# Designing a minibinder against an ankyrin repeat protein

The target is an ankyrin repeat domain-containing protein from Alphaproteobacteria.

Target sequence: MTHRIRLADRRAHETIAIEHGNQRYKVGLGRELRTDRTLGPIVEVFLNAQKVNSSLDVLANDGAILLSLALQYGCPPEIIRHAMKRNPDGSPASPLGVAANFLVENLPPTEADNV

Starting minibinder: MKRELINIDKIDGKYYVITFEVDGFKADIKEAREVTKEEAIAVAAKGDLLVPNKDEDTVAFYDENGELKELQKRV

In silico complex, binder last:
Amino acid sequence: MTHRIRLADRRAHETIAIEHGNQRYKVGLGRELRTDRTLGPIVEVFLNAQKVNSSLDVLANDGAILLSLALQYGCPPEIIRHAMKRNPDGSPASPLGVAANFLVENLPPTEADNV
Amino acid sequence: MKRELINIDKIDGKYYVITFEVDGFKADIKEAREVTKEEAIAVAAKGDLLVPNKDEDTVAFYDENGELKELQKRV
Repeated sequence: MTHRIRLADRRAHETIAIEHGNQRYKVGLGRELRTDRTLGPIVEVFLNAQKVNSSLDVLANDGAILLSLALQYGCPPEIIRHAMKRNPDGSPASPLGVAANFLVENLPPTEADNV
Repeated sequence: MKRELINIDKIDGKYYVITFEVDGFKADIKEAREVTKEEAIAVAAKGDLLVPNKDEDTVAFYDENGELKELQKRV
């Protein structure tokens, strides 16, 4: 049995701009705001290209939906980042790869940080 | 205080502008004020913010002129 971790109604949203392949994308990022006033990991992602309903925009939208589902079903962000295609120089080959780097770089402290 | 974060939400047919004070991974709601739809859109357009509609599980993005640019389903 697989359980989905749903994003709670109490959340914080942030929007960032990224560039990839000479295109600008808007990335929406959602975190749980916990009752102890800490922010959880990012588990909700939106990705929009500049031109609404272009092929690039539609793929970006659906890619972000799939990324959100993976995060909500418990896929570690580092596994996602590792799986994303990279250029020979190591840079992300897609805007989803840029987003995945951001997810890993912005993880909240774990329980191990309290030892 | 490290930074301010503005969110906009639509909940139960009403629009809100929510101001967070964020320090690392701690966040406090400093203010939550109900606004008109027109004000919410203006704030969103100015700040390049997404407008979640929790009643319909959607998110709206507005352009710099306050026109609806894109509507997406939330998961």

All structures and binding outcomes here are computer predictions, not measurements.

## D48E + F61W

Binder loop residue D48 forms a salt bridge with target K26, while F61, on strand 4, has no consistent partner. What happens when both grow larger?

Result: Predicted affinity is essentially unchanged, and the starting sequence remains the working design. E48 only grazes target T15 and K26, while W61 rests against T15, K26 and N48. The added packing may offset the lost salt bridge.

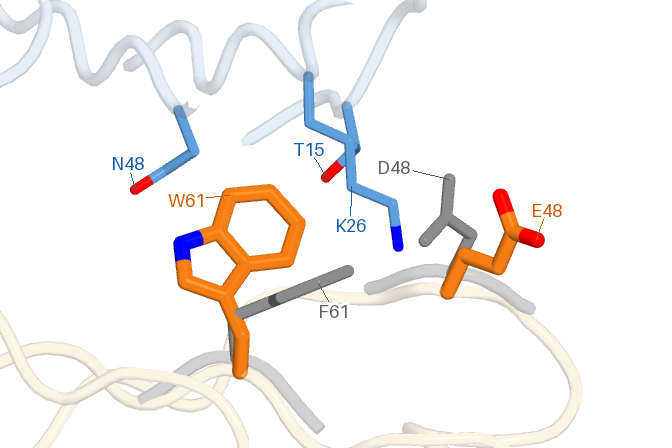
D48E and F61W beside target T15, K26 and N48, with old side chains gray, new ones orange and target residues blue. Only one of the repeated predictions is pictured each time, with dashes for its possible hydrogen bonds; the text follows the consensus of the predictions, so the two can differ.

## I18V + E70N

Binder I18, on strand 2, makes no lasting contact. E70, on strand 5, touches target V52 and sits near the acidic D57. How do a smaller residue at 18 and a neutral one at 70 fare?

Result: Computed binding goes up, and this becomes the working design. N70 keeps the V52 contact without placing a negative charge beside D57. Relieved repulsion is a plausible reason, though V18 may contribute: it brushes target R10, which binder I11 and I29 now also contact.

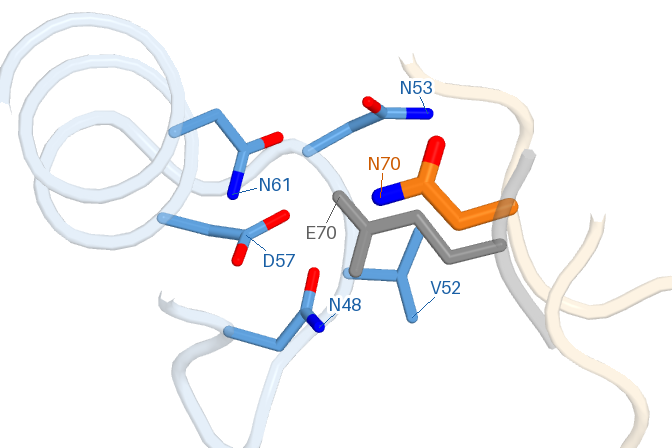
E70N among target N48, V52, N53, D57 and N61.

## N7D + I29L

On binder strand 1, N7 lies against target H13 and hydrogen-bonds to its backbone. I29, on strand 3, contacts target R10 and L33. What do two similarly sized replacements do?

Result: Predicted affinity falls sharply. D7 trades H13 for a salt bridge with target R11, and L29 barely reaches R10. Aspartate lacks asparagine's hydrogen-bond donor and leucine branches differently from isoleucine, so either could spoil the fit.

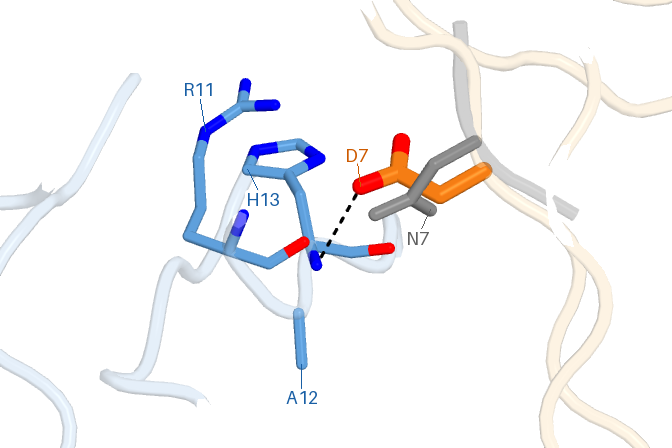
N7D near target R11, A12 and H13.

## I6L + A27D

Binder I6, on strand 1, skims target H13. A27, on strand 3, touches target L39 and shares a backbone hydrogen bond with R37. What comes of leucine and aspartate here?

Result: The variant underperforms in silico. L6 behaves much like I6. D27 keeps alanine's contacts and adds target L33 and a hydrogen bond to the T38 backbone, but binder I29 loses R10 and L33. A charged group between two leucines may cost more than it gains.

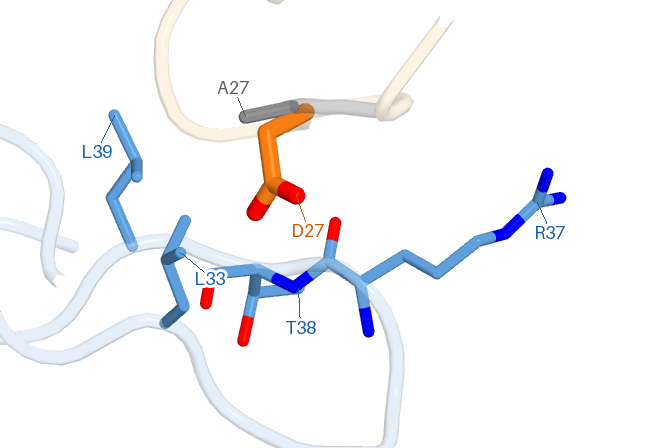
A27D with target L33, R37, T38 and L39.

## N7Q + F61N + Q72N

Binder N7 bonds to the target's H13 backbone, and F61 now leans on target F46. Q72, on strand 5, contacts target F46 and N61 and hydrogen-bonds to N48. How does this trio of amides perform?

Result: The predicted effect is negative. Q7 bonds to the backbones of target R11 and H13, binder N61 bonds to target K26, and N72 keeps the N48 bond. However, positions 61 and 72 both leave F46, and the extra hydrogen bonds may not repay that lost packing.

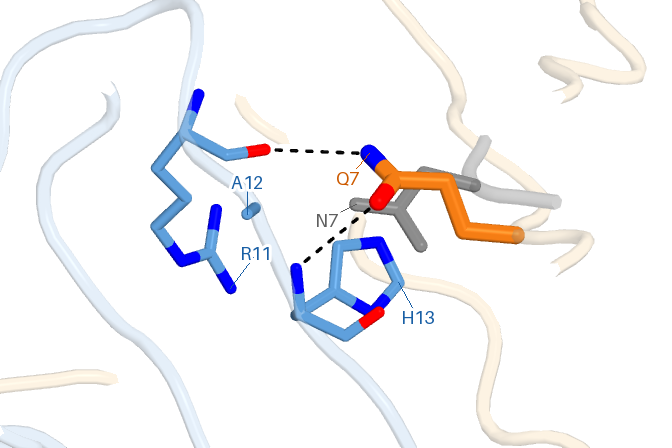
N7Q beside target R11, A12 and H13.

## N7S + F61W

Binder N7 holds target H13, and F61 touches target F46. What if the first shrinks and the second grows?

Result: Computed binding goes down. S7 loses the hydrogen bond, binder L5 slips off H13, and W61 shifts to target K26 and N48. F61W appeared earlier in a neutral variant, which casts suspicion on serine, although that test had a different background.

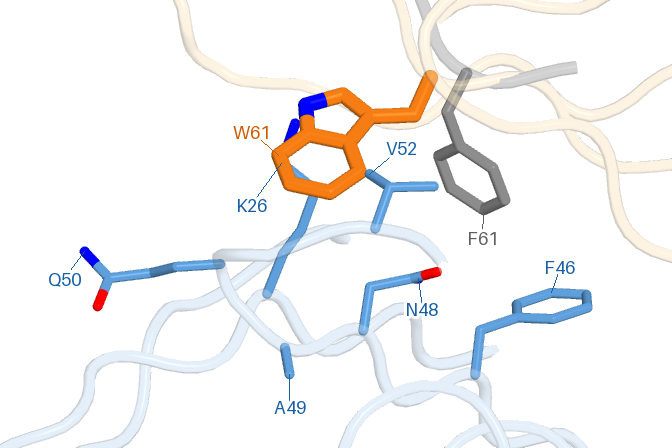
F61W with target K26, F46, N48 and V52.

## D48W + F61E

Binder D48 pairs with target K26 and makes a backbone hydrogen bond with T15, while F61 sits against target F46. Can the acidic and aromatic roles trade places?

Result: Predicted affinity drops steeply. W48 spreads across target H13, T15, K26, F46 and N48, and E61 takes over the K26 salt bridge. But the T15 bond disappears and binder L50 leaves H13, suggesting that the bulky ring disturbs its neighbors.

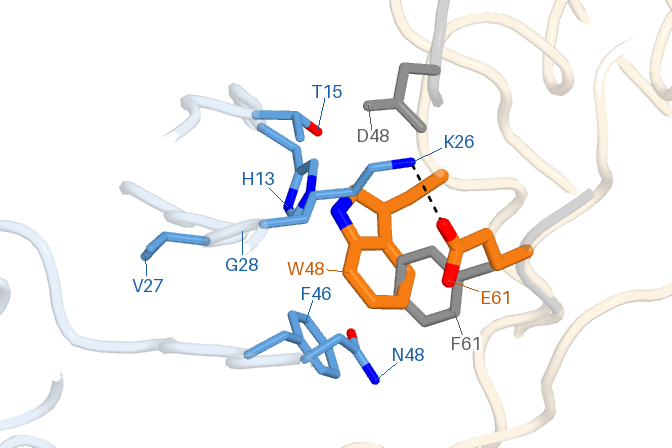
D48W and F61E near target H13, T15, K26, F46 and N48, with the old binder laid onto the new pose.

## L5S + R74I

Binder L5, on strand 1, lies against target H13 and E14. R74, in the terminal loop, forms salt bridges with target D9 and E44, bonds to the L7 and A8 backbones, and touches F46 and the like-charged R11. What do serine and isoleucine change?

Result: The predicted effect is strongly negative. S5 hardly reaches H13, and I74 retains only F46. Losing arginine's polar network probably outweighs any relief from repulsion by R11, though the lost leucine packing may also matter.

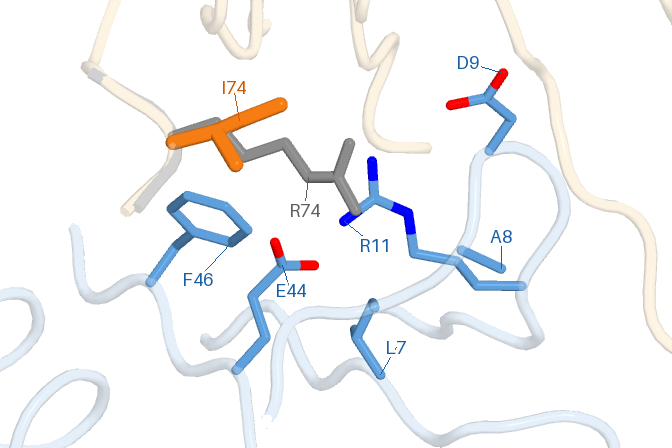
R74I among target L7, A8, D9, R11, E44 and F46.

## F20S + K69E

Binder F20, on strand 2, lightly touches target R11, A12 and L33. K69, on strand 5, rests on target V52. What follows from removing the ring and reversing the charge?

Result: This pair underperforms badly in silico. S20 has no stable contact, and E69 turns from V52 to a salt bridge with target K26. Binder N70 also leaves V52, bonding to target N48 and D57. Nonpolar contact seems worth more here, and F20 may also support the binder's fold.

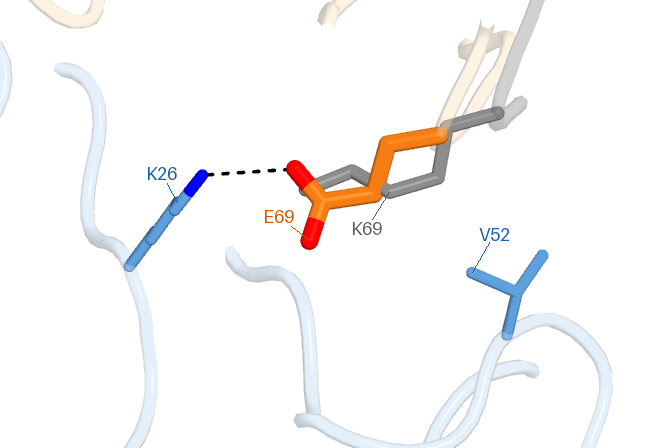
K69E with target K26 and V52.

## D9Y + F25R + A27E

Binder D9, on strand 1, pairs with target R10. Loop residue F25 nestles among target R31, N106, L107, P108 and P109. F25 and A27 also make backbone bonds to target L39 and R37, respectively. How does the interface respond to changing all three?

Result: Computed binding plunges. The variant cannot be placed reliably on the target, so its contacts are unknown. Losing a salt bridge while putting charges into largely nonpolar surroundings could explain this, but no single substitution can be blamed.

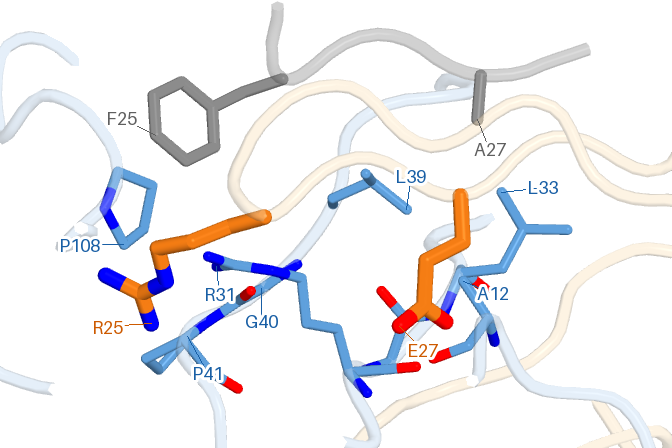
F25R and A27E near target R31, L33, L39 and P108, with the variant laid onto the earlier design's pose.

## M1G + L49I + L50I

Binder loop residues M1 and L49 have no regular target partners, while L50 contacts target H13 and F46. What is the effect of trimming the first residue and reshaping the two leucines?

Result: Predicted affinity rises, and all three substitutions enter the working design. G1 and I49 stay clear of the target, I50 keeps only H13, and binder R74 fits more closely against target E44 but loses its L7 bond. These contacts do not explain the gain.

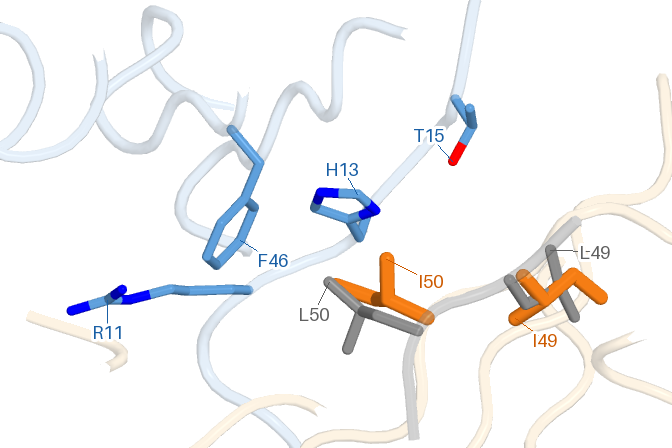
L49I and L50I near target R11, H13, T15 and F46.

## N7S + F25M

Binder N7 bonds to target H13, while the F25 ring meets target R31 and L107 through P109. How does serine at 7 combine with a flexible nonpolar chain at 25?

Result: The variant falls far behind in silico. S7 only brushes target R11. M25 touches R31, L39 and P108 and keeps its backbone bond, but misses L107 and P109. The drop exceeds that of the earlier N7S variant, hinting that the ring matters, though the backgrounds differ.

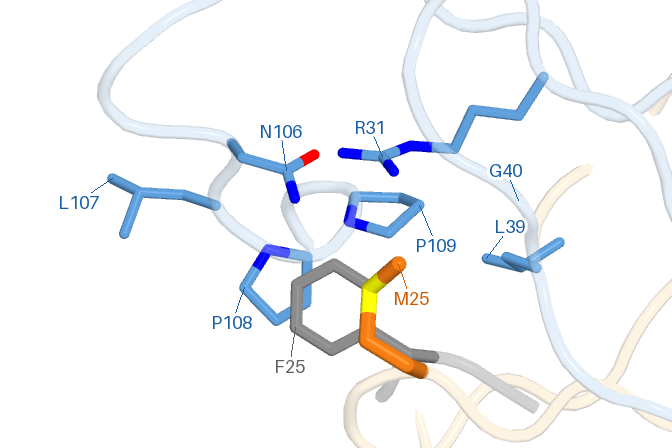
F25M with target R31, L39, L107, P108 and P109.

## L5N + V18L

Binder L5 currently contacts target E14, and V18 has no steady partner. What happens with a polar residue at 5 and a longer one at 18?

Result: Computed binding goes down. N5 gives up E14 for a hydrogen bond to the target's H13 backbone, and L18 reaches target R10. Together with the L5S variant, this suggests that position 5 prefers a nonpolar side chain, though neither substitution is tested alone.

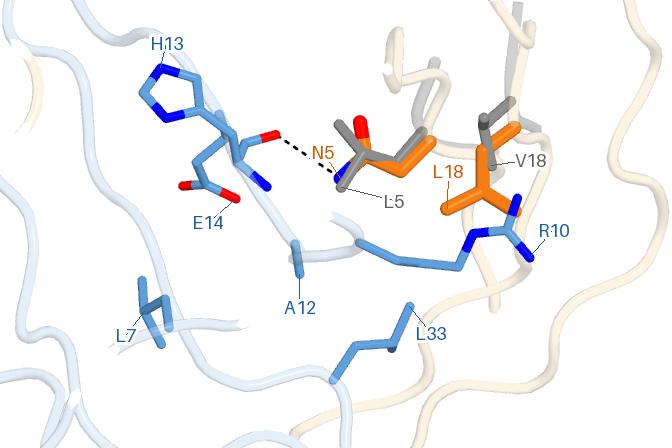
L5N and V18L near target R10, A12, H13 and E14.

## A27R + K54M

Binder A27 sits against target L39 and bonds to the R37 backbone. Loop residue K54 grazes target D9. What does adding a positive charge at 27 and removing one at 54 do?

Result: The predicted effect is large and negative. R27 retains alanine's contacts, M54 has none, and binder F20 loses target A12. The contacts offer little explanation, but as with aspartate and glutamate, a larger, charged residue at 27 may fit poorly.

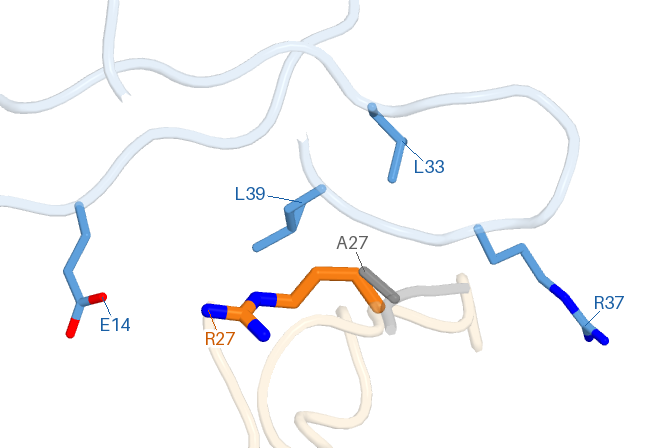
A27R beside target E14, L33, R37 and L39.

## I11K + V51M

Neither binder I11, on strand 1, nor V51, in a loop, holds a steady target contact. How do lysine and methionine fare there?

Result: The variant outperforms in silico and becomes the working design. The new residues make no steady contact either, but binder L5, D9 and N70 gain packing against target A12, R10 and V52, respectively. Any benefit is presumably indirect, perhaps through how the binder sits.

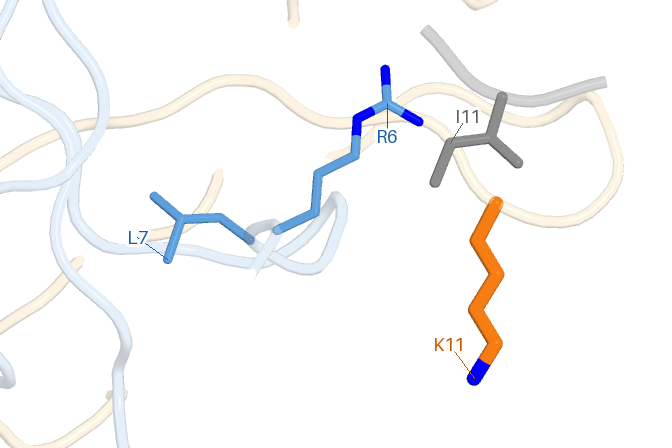
I11K near target R6 and L7.

## D9W + K26Q

Binder D9 lies against target R10 and forms a salt bridge with it. Binder K26, on strand 3, skims target R37 and T38. What do tryptophan and glutamine bring?

Result: Predicted affinity falls a long way. Q26 keeps the same faint contacts, whereas W9 leaves R10 and bonds to the target's R11 backbone. Binder L5 and I29 lose contacts too. The missing salt bridge is a likely cause, consistent with the D9Y variant.

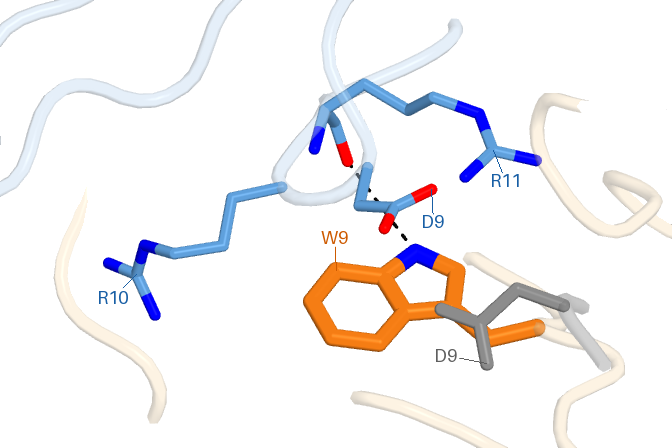
D9W with target D9, R10 and R11.

## I29M + F61I + Q72R

Binder I29 contacts target R10 and L33. F61 and Q72 both touch target F46, and Q72 also meets target N61 and bonds to N48. What is the outcome of replacing all three?

Result: Computed binding goes down heavily. R72 preserves glutamine's contacts and adds a bond to the target's L47 backbone. However, M29 loses both partners, and binder I61 and R74 leave F46. Lost packing probably dominates.

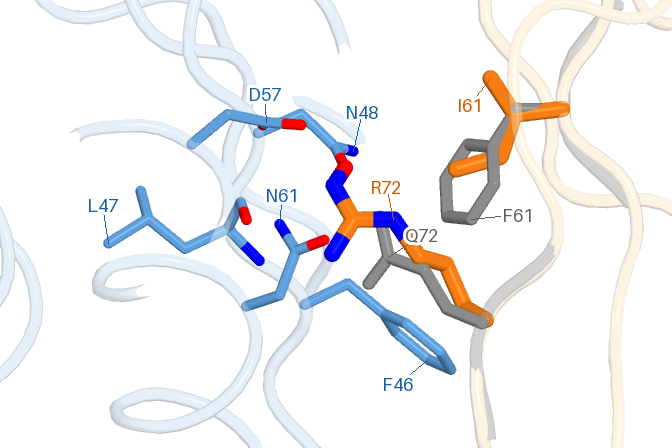
Q72R and F61I near target F46, L47, N48, D57 and N61.

## The best design overall

The best design carries M1G + I11K + I18V + L49I + L50I + V51M + E70N. Its predicted binding is far better than the starting design's, and its interface is modelled with confidence.

Final sequence: GKRELINIDKKDGKYYVVTFEVDGFKADIKEAREVTKEEAIAVAAKGDIIMPNKDEDTVAFYDENGELKNLQKRV

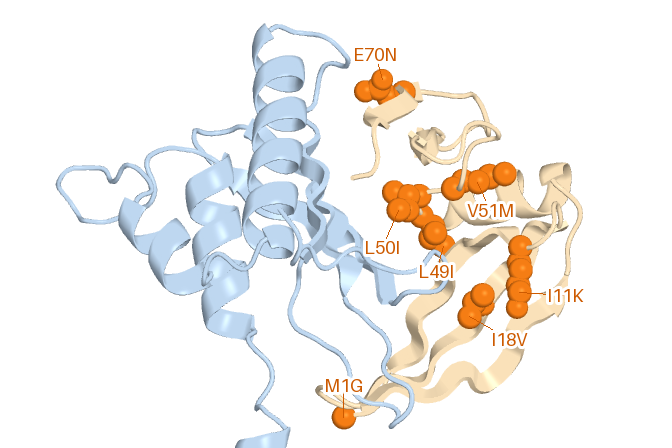
The final complex, with the target pale blue, the binder pale orange and side chains that differ from the start as orange spheres.

## What this target wants

Substitutions were always tested in groups, so individual preferences are inferences. Along binder strand 1, the predictions favor nonpolar L5 against target A12 to E14, N7 bonding to the H13 backbone, and acidic D9 facing R10. Nearby, they favor an aromatic ring at binder 25 against target L107 to P109, a small alanine at 27, and F20 and I29 against target L33. Binder R3 and D28 add salt bridges to target E14 and R37, though neither was varied.

Target F46 gathers binder I50, V59, F61, Q72 and R74. Around it, the predictions favor acidic D48 for target K26, neutral N70 near target D57, and arginine at 74 for target D9 and E44.

They disfavor larger, charged residues at binder 27, polar ones at 5, aromatics at 9, and trading established packing for a new salt bridge or hydrogen bond. Positions without direct contact are worth exploring, since every predicted improvement includes at least one.